# Editing a nanobody against a DsrE family protein

An arginine at the end of a helix is the landmark of this site, with a hydrophobic patch on one side and a loop on the other. The target is a DsrE family protein from Campylobacterales, possibly one domain of it, and the binder is a 125-residue nanobody. All structures and binding outcomes here were computed, not measured.

Target sequence: MKKENLLIVISTDNVDSIMKFPLLYGGVSIPRGYWKRVHIMFWGASIEVAKNNIKVQEKVQLMQKDGVEFSSCIVCAQEYNTVEVFENIGISCNHTGELLNEALQNDTVWATLTV

Starting nanobody: QVQLVESGGGSVQAGGSLRLSCAASGRTSSTYGIAWFRQAPGKERENVAVIYFRTDSTYYAESVKGRFTISRDNAKNTVYLQMNSLKPEDTAVYYCAAKADDPDSDDPFSLIWYWGQGTQVTVSS

The predicted pose of the binder on its target:
Amino acid sequence: MKKENLLIVISTDNVDSIMKFPLLYGGVSIPRGYWKRVHIMFWGASIEVAKNNIKVQEKVQLMQKDGVEFSSCIVCAQEYNTVEVFENIGISCNHTGELLNEALQNDTVWATLTV
Amino acid sequence: QVQLVESGGGSVQAGGSLRLSCAASGRTSSTYGIAWFRQAPGKERENVAVIYFRTDSTYYAESVKGRFTISRDNAKNTVYLQMNSLKPEDTAVYYCAAKADDPDSDDPFSLIWYWGQGTQVTVSS
């Protein structure tokens, strides 16, 4: 039985790496039917990139209309002063550790990737 | 190339209902999903609802959740937008669009929208 859910955790600050894989592959995954659910988390240094880079923000907003979910660790987002920007573009700032643990511990349903 | 024809637009009083239809023809086998967009005069085009065929995934804009429903009839190659509890702010030209691979991109994961011509919806108070 195939795993149905994909979690991608983004921690890199390299814009090209963010755009060329998690936002690209994640972006086709719902339309093409690769995954039933795609969730993308911004952690660490990636939070400042998502705060400051308009191309990343625009891509996130387009992907949300395809059904891709986005979140960020609220502790990290507060540290980078990004909560308002993220909430305005639909990136939920919350305690993402619970979803991360669920995905890592339930590998019959979740595939996980880190970038 | 897929071709899309919208129908079902028209004028209705606030609180009323309309059902839009998007009939697809041509290269329909390469289409991953159908969306409805709308554009009011002087405003940017807005994605209203999406349905993707392989996952049954749907999206609705917050402004229409609970009022609009997107659905598909595979036998007729048609996607519908049922619009209930219509408000004057729903007045716009409504477009259906098909999402498919971008044939002009070197990127294997590039997708593009193919657009219909649009149908007018007018909601009067």

Numbering runs sequentially along each chain, not by an antibody scheme. At the start, that arginine, target R32, lay against binder Y32 in CDR1 and formed a salt bridge with binder D101 in CDR3. Each mutant was built on the best design so far, the incumbent.

## 1. Y32W, F109I

Binder Y32 rested on target P31 and R32, while F109 in CDR3 covered target L24, Y25 and V28. In predicted binding, the pair was a step backward from the starting design. No reliable pose emerged, so neither edit could be singled out.

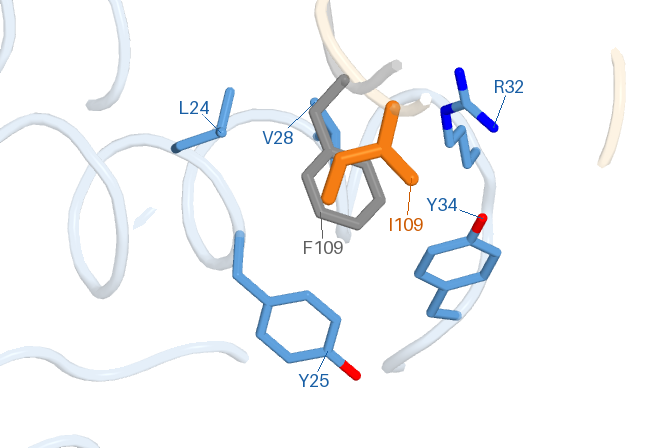
F109I near target L24, Y25 and V28, with the old side chain gray, the new one orange and target residues blue. These views use one predicted model apiece and draw its polar contacts as dashes; some don't hold up in repeat predictions, and the text doesn't count them.

## 2. R54F, S57T, S110H

In CDR2, binder R54 touched target R32 and G33 and hydrogen-bonded to the former's backbone. Binder S57 grazed target I30 and D66, and S110 in CDR3 grazed target R32. Predicted engagement likely faded. Phenylalanine cannot donate arginine's hydrogen bond, but without a trustworthy pose the cause stayed open.

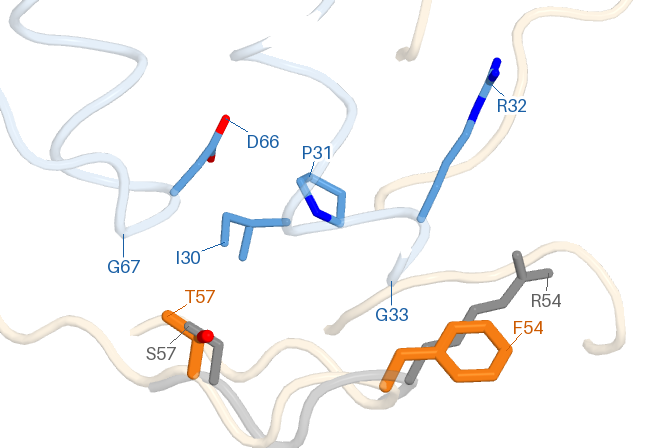
R54F and S57T near target I30, R32, G33 and D66.

## 3. T55Y, D56G, I112K

Binder T55 in CDR2 sat on target G33, while D56 and I112 had no lasting contacts. Against the incumbent, the predicted binding advantage went to the mutant, and all three edits were kept.

Y55 spread across target E4, G33, W35 and K36. Binder R54 moved its hydrogen bond to the target G33 backbone and approached the like-charged target K2. The ring's reach was a plausible benefit, although G56 and K112, still out of contact, could have acted indirectly.

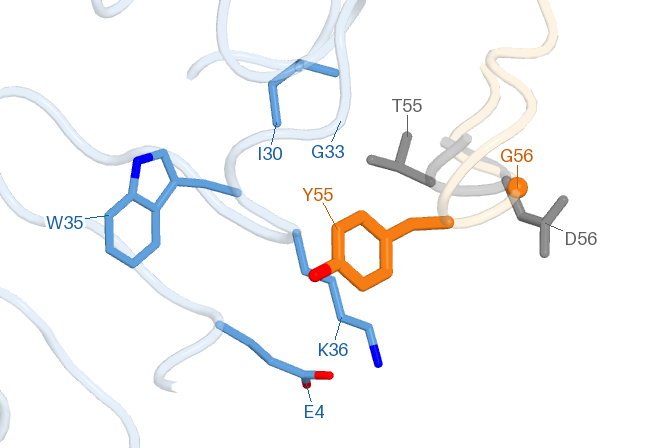
T55Y and D56G near target E4, G33, W35 and K36.

## 4. K99R

Binder K99 in CDR3 touched target P31 and formed a salt bridge with target D66. Arginine left the modelled hold tighter and was carried forward. Yet R99 only brushed target D66, so the contacts did not explain the gain.

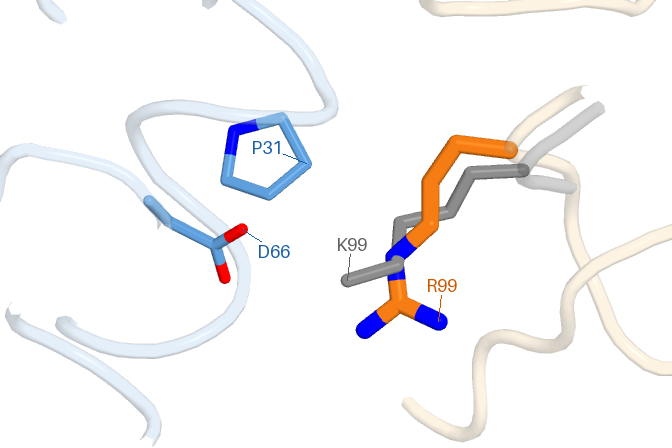
K99R beside target P31 and D66.

## 5. Y55T

In the incumbent, binder Y55 lay against target W35 and K36. For predicted binding, restoring threonine was a large step backward.

T55 touched target G33 and K36 but missed W35. Binder Y32 and R54 gained hydrogen bonds to target R32, evidently without compensating. This single edit isolated the tyrosine's value, probably its broad surface against the tryptophan and the lysine's hydrocarbon stem.

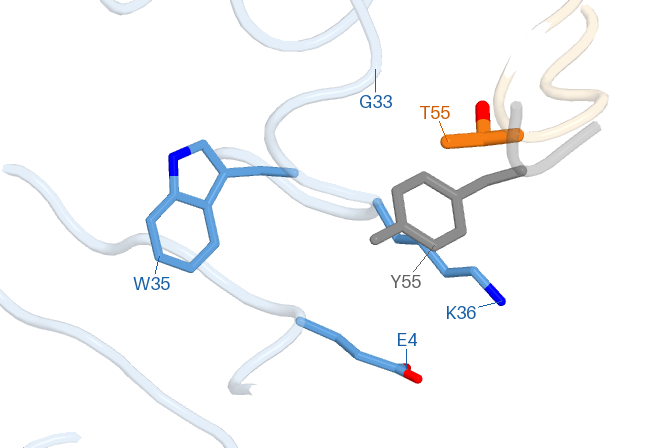
Y55T beside target G33, W35 and K36.

## 6. S57A, Y59R, F109Y

Binder S57 skimmed target I30 and K36, Y59 in CDR2 leaned on target Q64 and K65, and F109 covered target L24 and V28. Computed engagement likely weakened.

A57 made no stable contact. R59 left target K65, touching G67 and hydrogen-bonding to the Q64 backbone, while Y109 added target R32 to its contacts. Losing the ring at 59 or bringing a hydroxyl to a greasy patch could each have hurt.

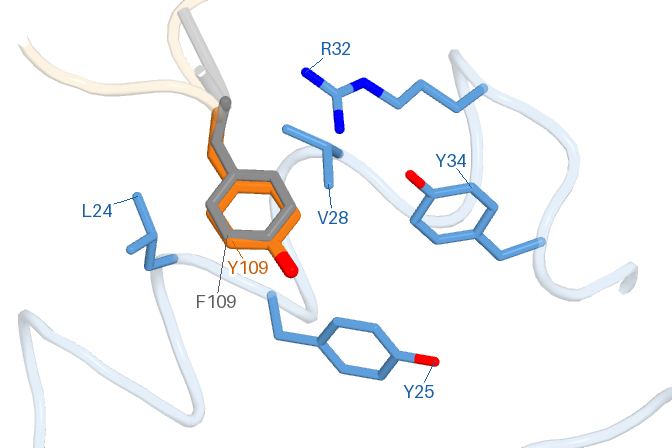
F109Y near target L24, V28 and R32.

## 7. R54G, Y55T, R99Y

Binder R54 touched target G33 near K2, Y55 rested on target W35 and K36, and R99 grazed target D66. The predicted advantage lay heavily with the incumbent, and the mutant had no dependable pose. Y55T had already been costly alone, so this said little about the other two edits.

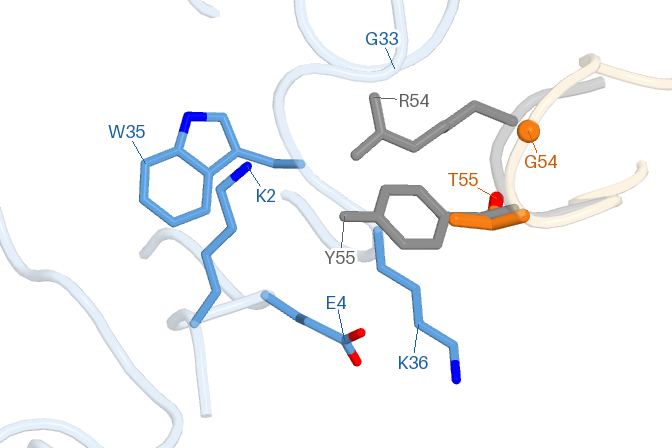
Y55T and R54G, with the mutant overlaid on the earlier pose, near target K2, G33, W35 and K36.

## 8. S57V

Binder S57 made only glancing contact with target I30 and K36. Valine tightened the predicted hold and joined the incumbent. V57 settled against target I30, where its branched hydrocarbon side chain presumably suited the isoleucine better than a small hydroxyl had.

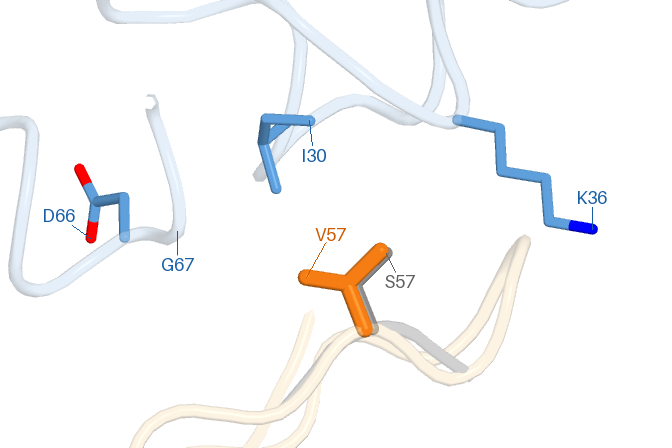
S57V near target I30 and K36.

## 9. Y32K, D101N, D107G

Binder Y32 lay on target P31 and R32, D101 paired with that arginine, and D107 in CDR3 brushed target L24. In expected binding, this mutant was a setback.

K32 only grazed target P31, neutral N101 lost the salt bridge, and G107 had no regular partner. Binder L111 also slipped off target V28. Removing a negative charge and adding a positive one near an arginine looked unfavorable, though the edits were not separated.

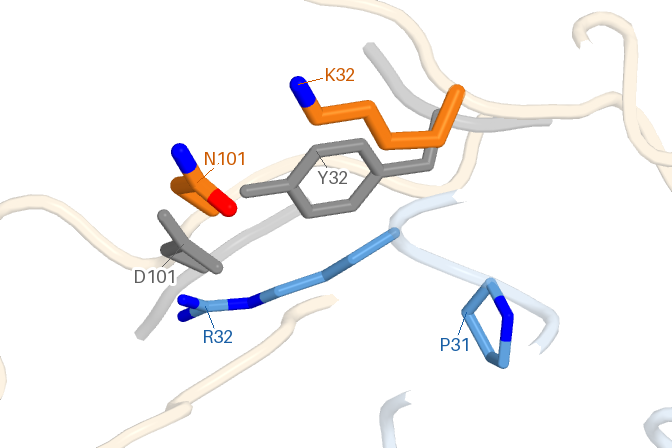
Y32K and D101N beside target P31 and R32.

## 10. P108T

Binder P108 in CDR3 hydrogen-bonded through its backbone to target R32. With threonine, predicted engagement likely held steady, and the incumbent stayed. T108 kept the bond, as one might expect of an interaction made by the main chain.

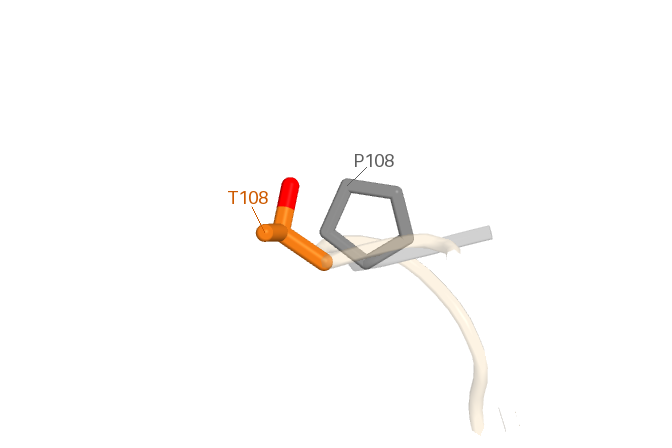
P108T, with no target residue close enough to be drawn.

## 11. Y59W, P108Y

Binder Y59 rested on target K65, and P108 supplied its backbone bond to target R32. The computed binding comparison favored the mutant, which became the incumbent.

W59 and Y108 kept those same contacts. The larger indole may have covered the lysine's stem better, but the contacts showed no clear cause and neither edit was tested alone.

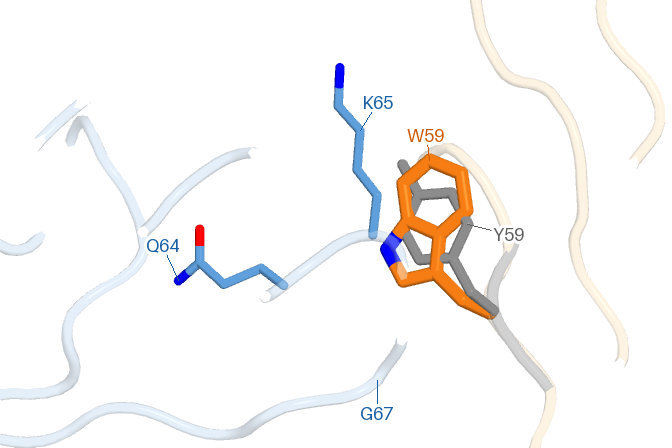
Y59W near target Q64, K65 and G67.

## 12. Y32D

Binder Y32 was still lying across target P31 and R32. Aspartate left the predicted hold much looser.

D32 made no persistent contact, despite carrying the opposite charge to the arginine. Binder R99 gained a salt bridge to target D66, and R54 a hydrogen bond to the target G33 backbone. Apparently neither replaced the ring's contact surface.

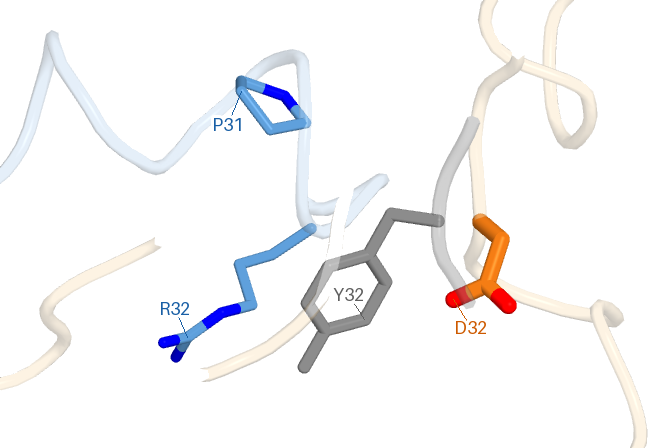
Y32D beside target P31 and R32.

## 13. Y32R, Y55F, L111F

Binder Y32 touched target P31 and R32, Y55 touched target W35 and K36, and L111 in CDR3 touched target V28 and P31. For modelled binding, the trio was a step down.

All three replacements kept those partners, with F55 adding target E4 and F111 adding target R32. However, the new binder arginine sat close to target R32, and binder F109 lost target Y25. Charge repulsion or crowding could have been responsible.

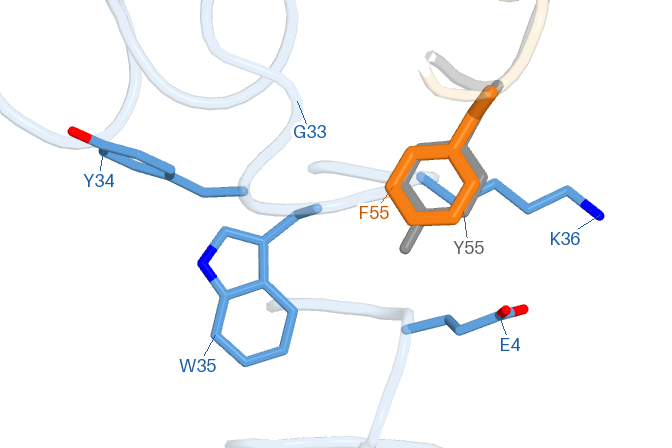
Y55F near target E4, W35 and K36.

## 14. F109L

Binder F109 spanned target L24, Y25 and V28. With leucine, predicted engagement likely diminished. L109 kept target L24 and V28 but lost Y25, suggesting that this patch needed the ring's reach as well as a hydrophobic side chain.

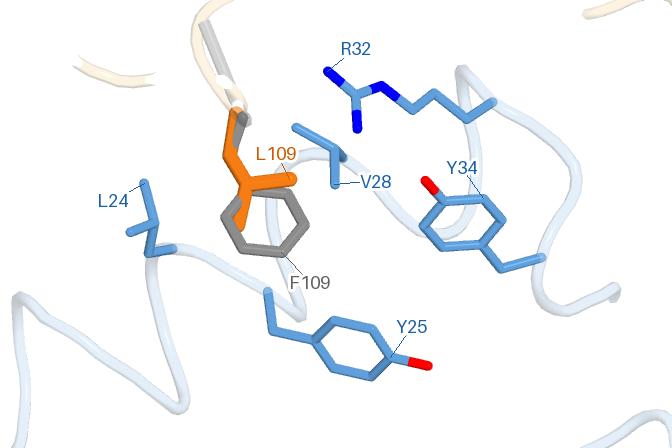
F109L against target L24, Y25 and V28.

## 15. Y32W, Y52N

Binder Y32 covered target P31 and R32. Binder Y52 in CDR2 lay against target I30, P31 and D66 and hydrogen-bonded to that aspartate. The incumbent came out far ahead in predicted binding.

W32 retained both partners, whereas N52 merely skimmed its three and lost the hydrogen bond. Binder V57 left target I30, which Y55 now touched. The shortened side chain at 52 was the likelier culprit, although tryptophan was not cleared.

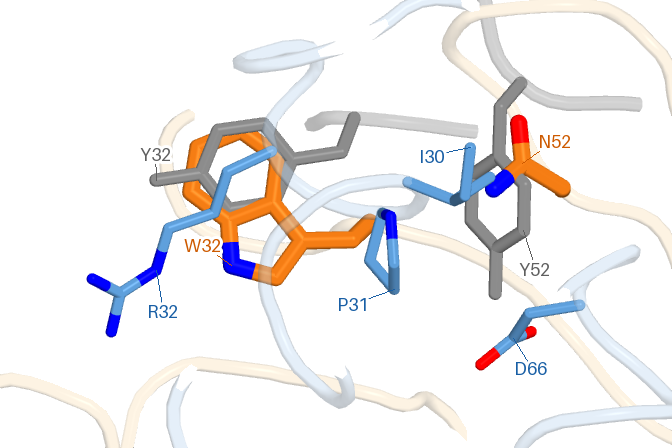
Y52N and Y32W near target I30, P31, R32 and D66.

## 16. Y52R, Y55N

Binder Y52 bridged target I30, P31 and D66, while Y55 leaned on target W35 and K36. The edits left the expected hold far looser.

R52 touched target D66 and hydrogen-bonded to its backbone but abandoned I30 and P31. N55 had no steady partner, and binder V57 lost target I30. Polar replacements probably could not supply the packing of the two rings.

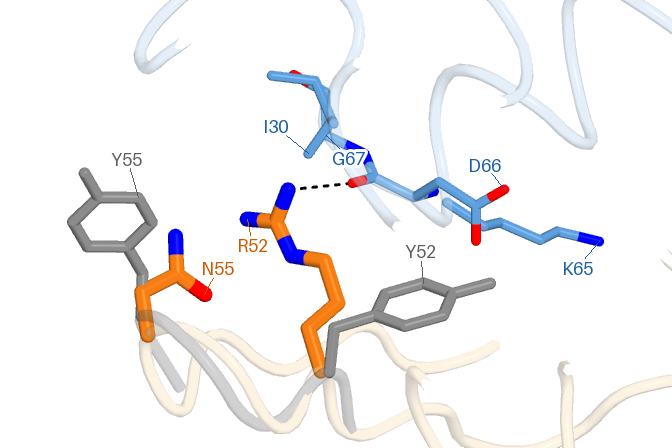
Y52R and Y55N, with the old binder overlaid on the new pose, near target I30, K65 and D66.

## 17. L111Y

Binder L111 nestled against target V28 and P31. In predicted binding, tyrosine was a major step backward.

Y111 held no stable contact. Since phenylalanine had stayed in contact here, the added hydroxyl's length or polarity may have been the problem. The salt bridge from binder R99 to target D66 reappeared, again in a losing mutant.

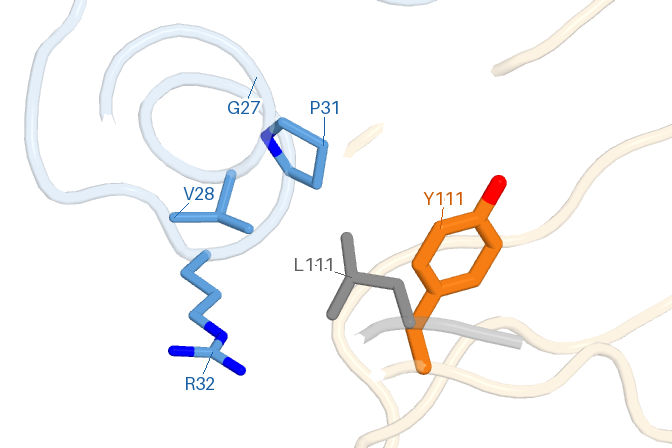
L111Y near target V28 and P31.

## What this target wants from a binder

The best design was mutant 11, carrying T55Y, D56G, S57V, Y59W, K99R, P108Y and I112K. Its modelled interface was confident, and its predicted binding was far better than the start's.

Final nanobody: QVQLVESGGGSVQAGGSLRLSCAASGRTSSTYGIAWFRQAPGKERENVAVIYFRYGVTWYAESVKGRFTISRDNAKNTVYLQMNSLKPEDTAVYYCAARADDPDSDDYFSLKWYWGQGTQVTVSS

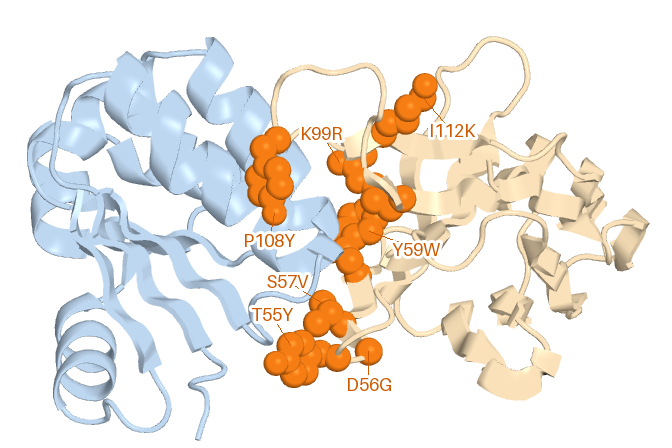
The final complex, with the target pale blue, the binder pale orange and side chains changed from the start as orange spheres.

The predictions favored broad hydrophobic and aromatic coverage. Single edits supported binder Y32 on target P31 and R32, Y55 on target W35 and K36, V57 on target I30, F109 on target L24, Y25 and V28, and L111 on target V28 and P31.

Evidence from combined edits also favored binder Y52 hydrogen-bonding to target D66, an aromatic at 59 over target K65, and D101 paired with target R32. Binder position 108 bonded through its backbone and tolerated varied side chains, while arginine beat lysine at 99 for unclear reasons.

The predictions argued against charged residues at binder position 32, small polar ones at 52 or 55, leucine at 109 and tyrosine at 111. Above all, they discouraged giving up packing, since extra hydrogen bonds and salt bridges repeatedly failed to make up for it.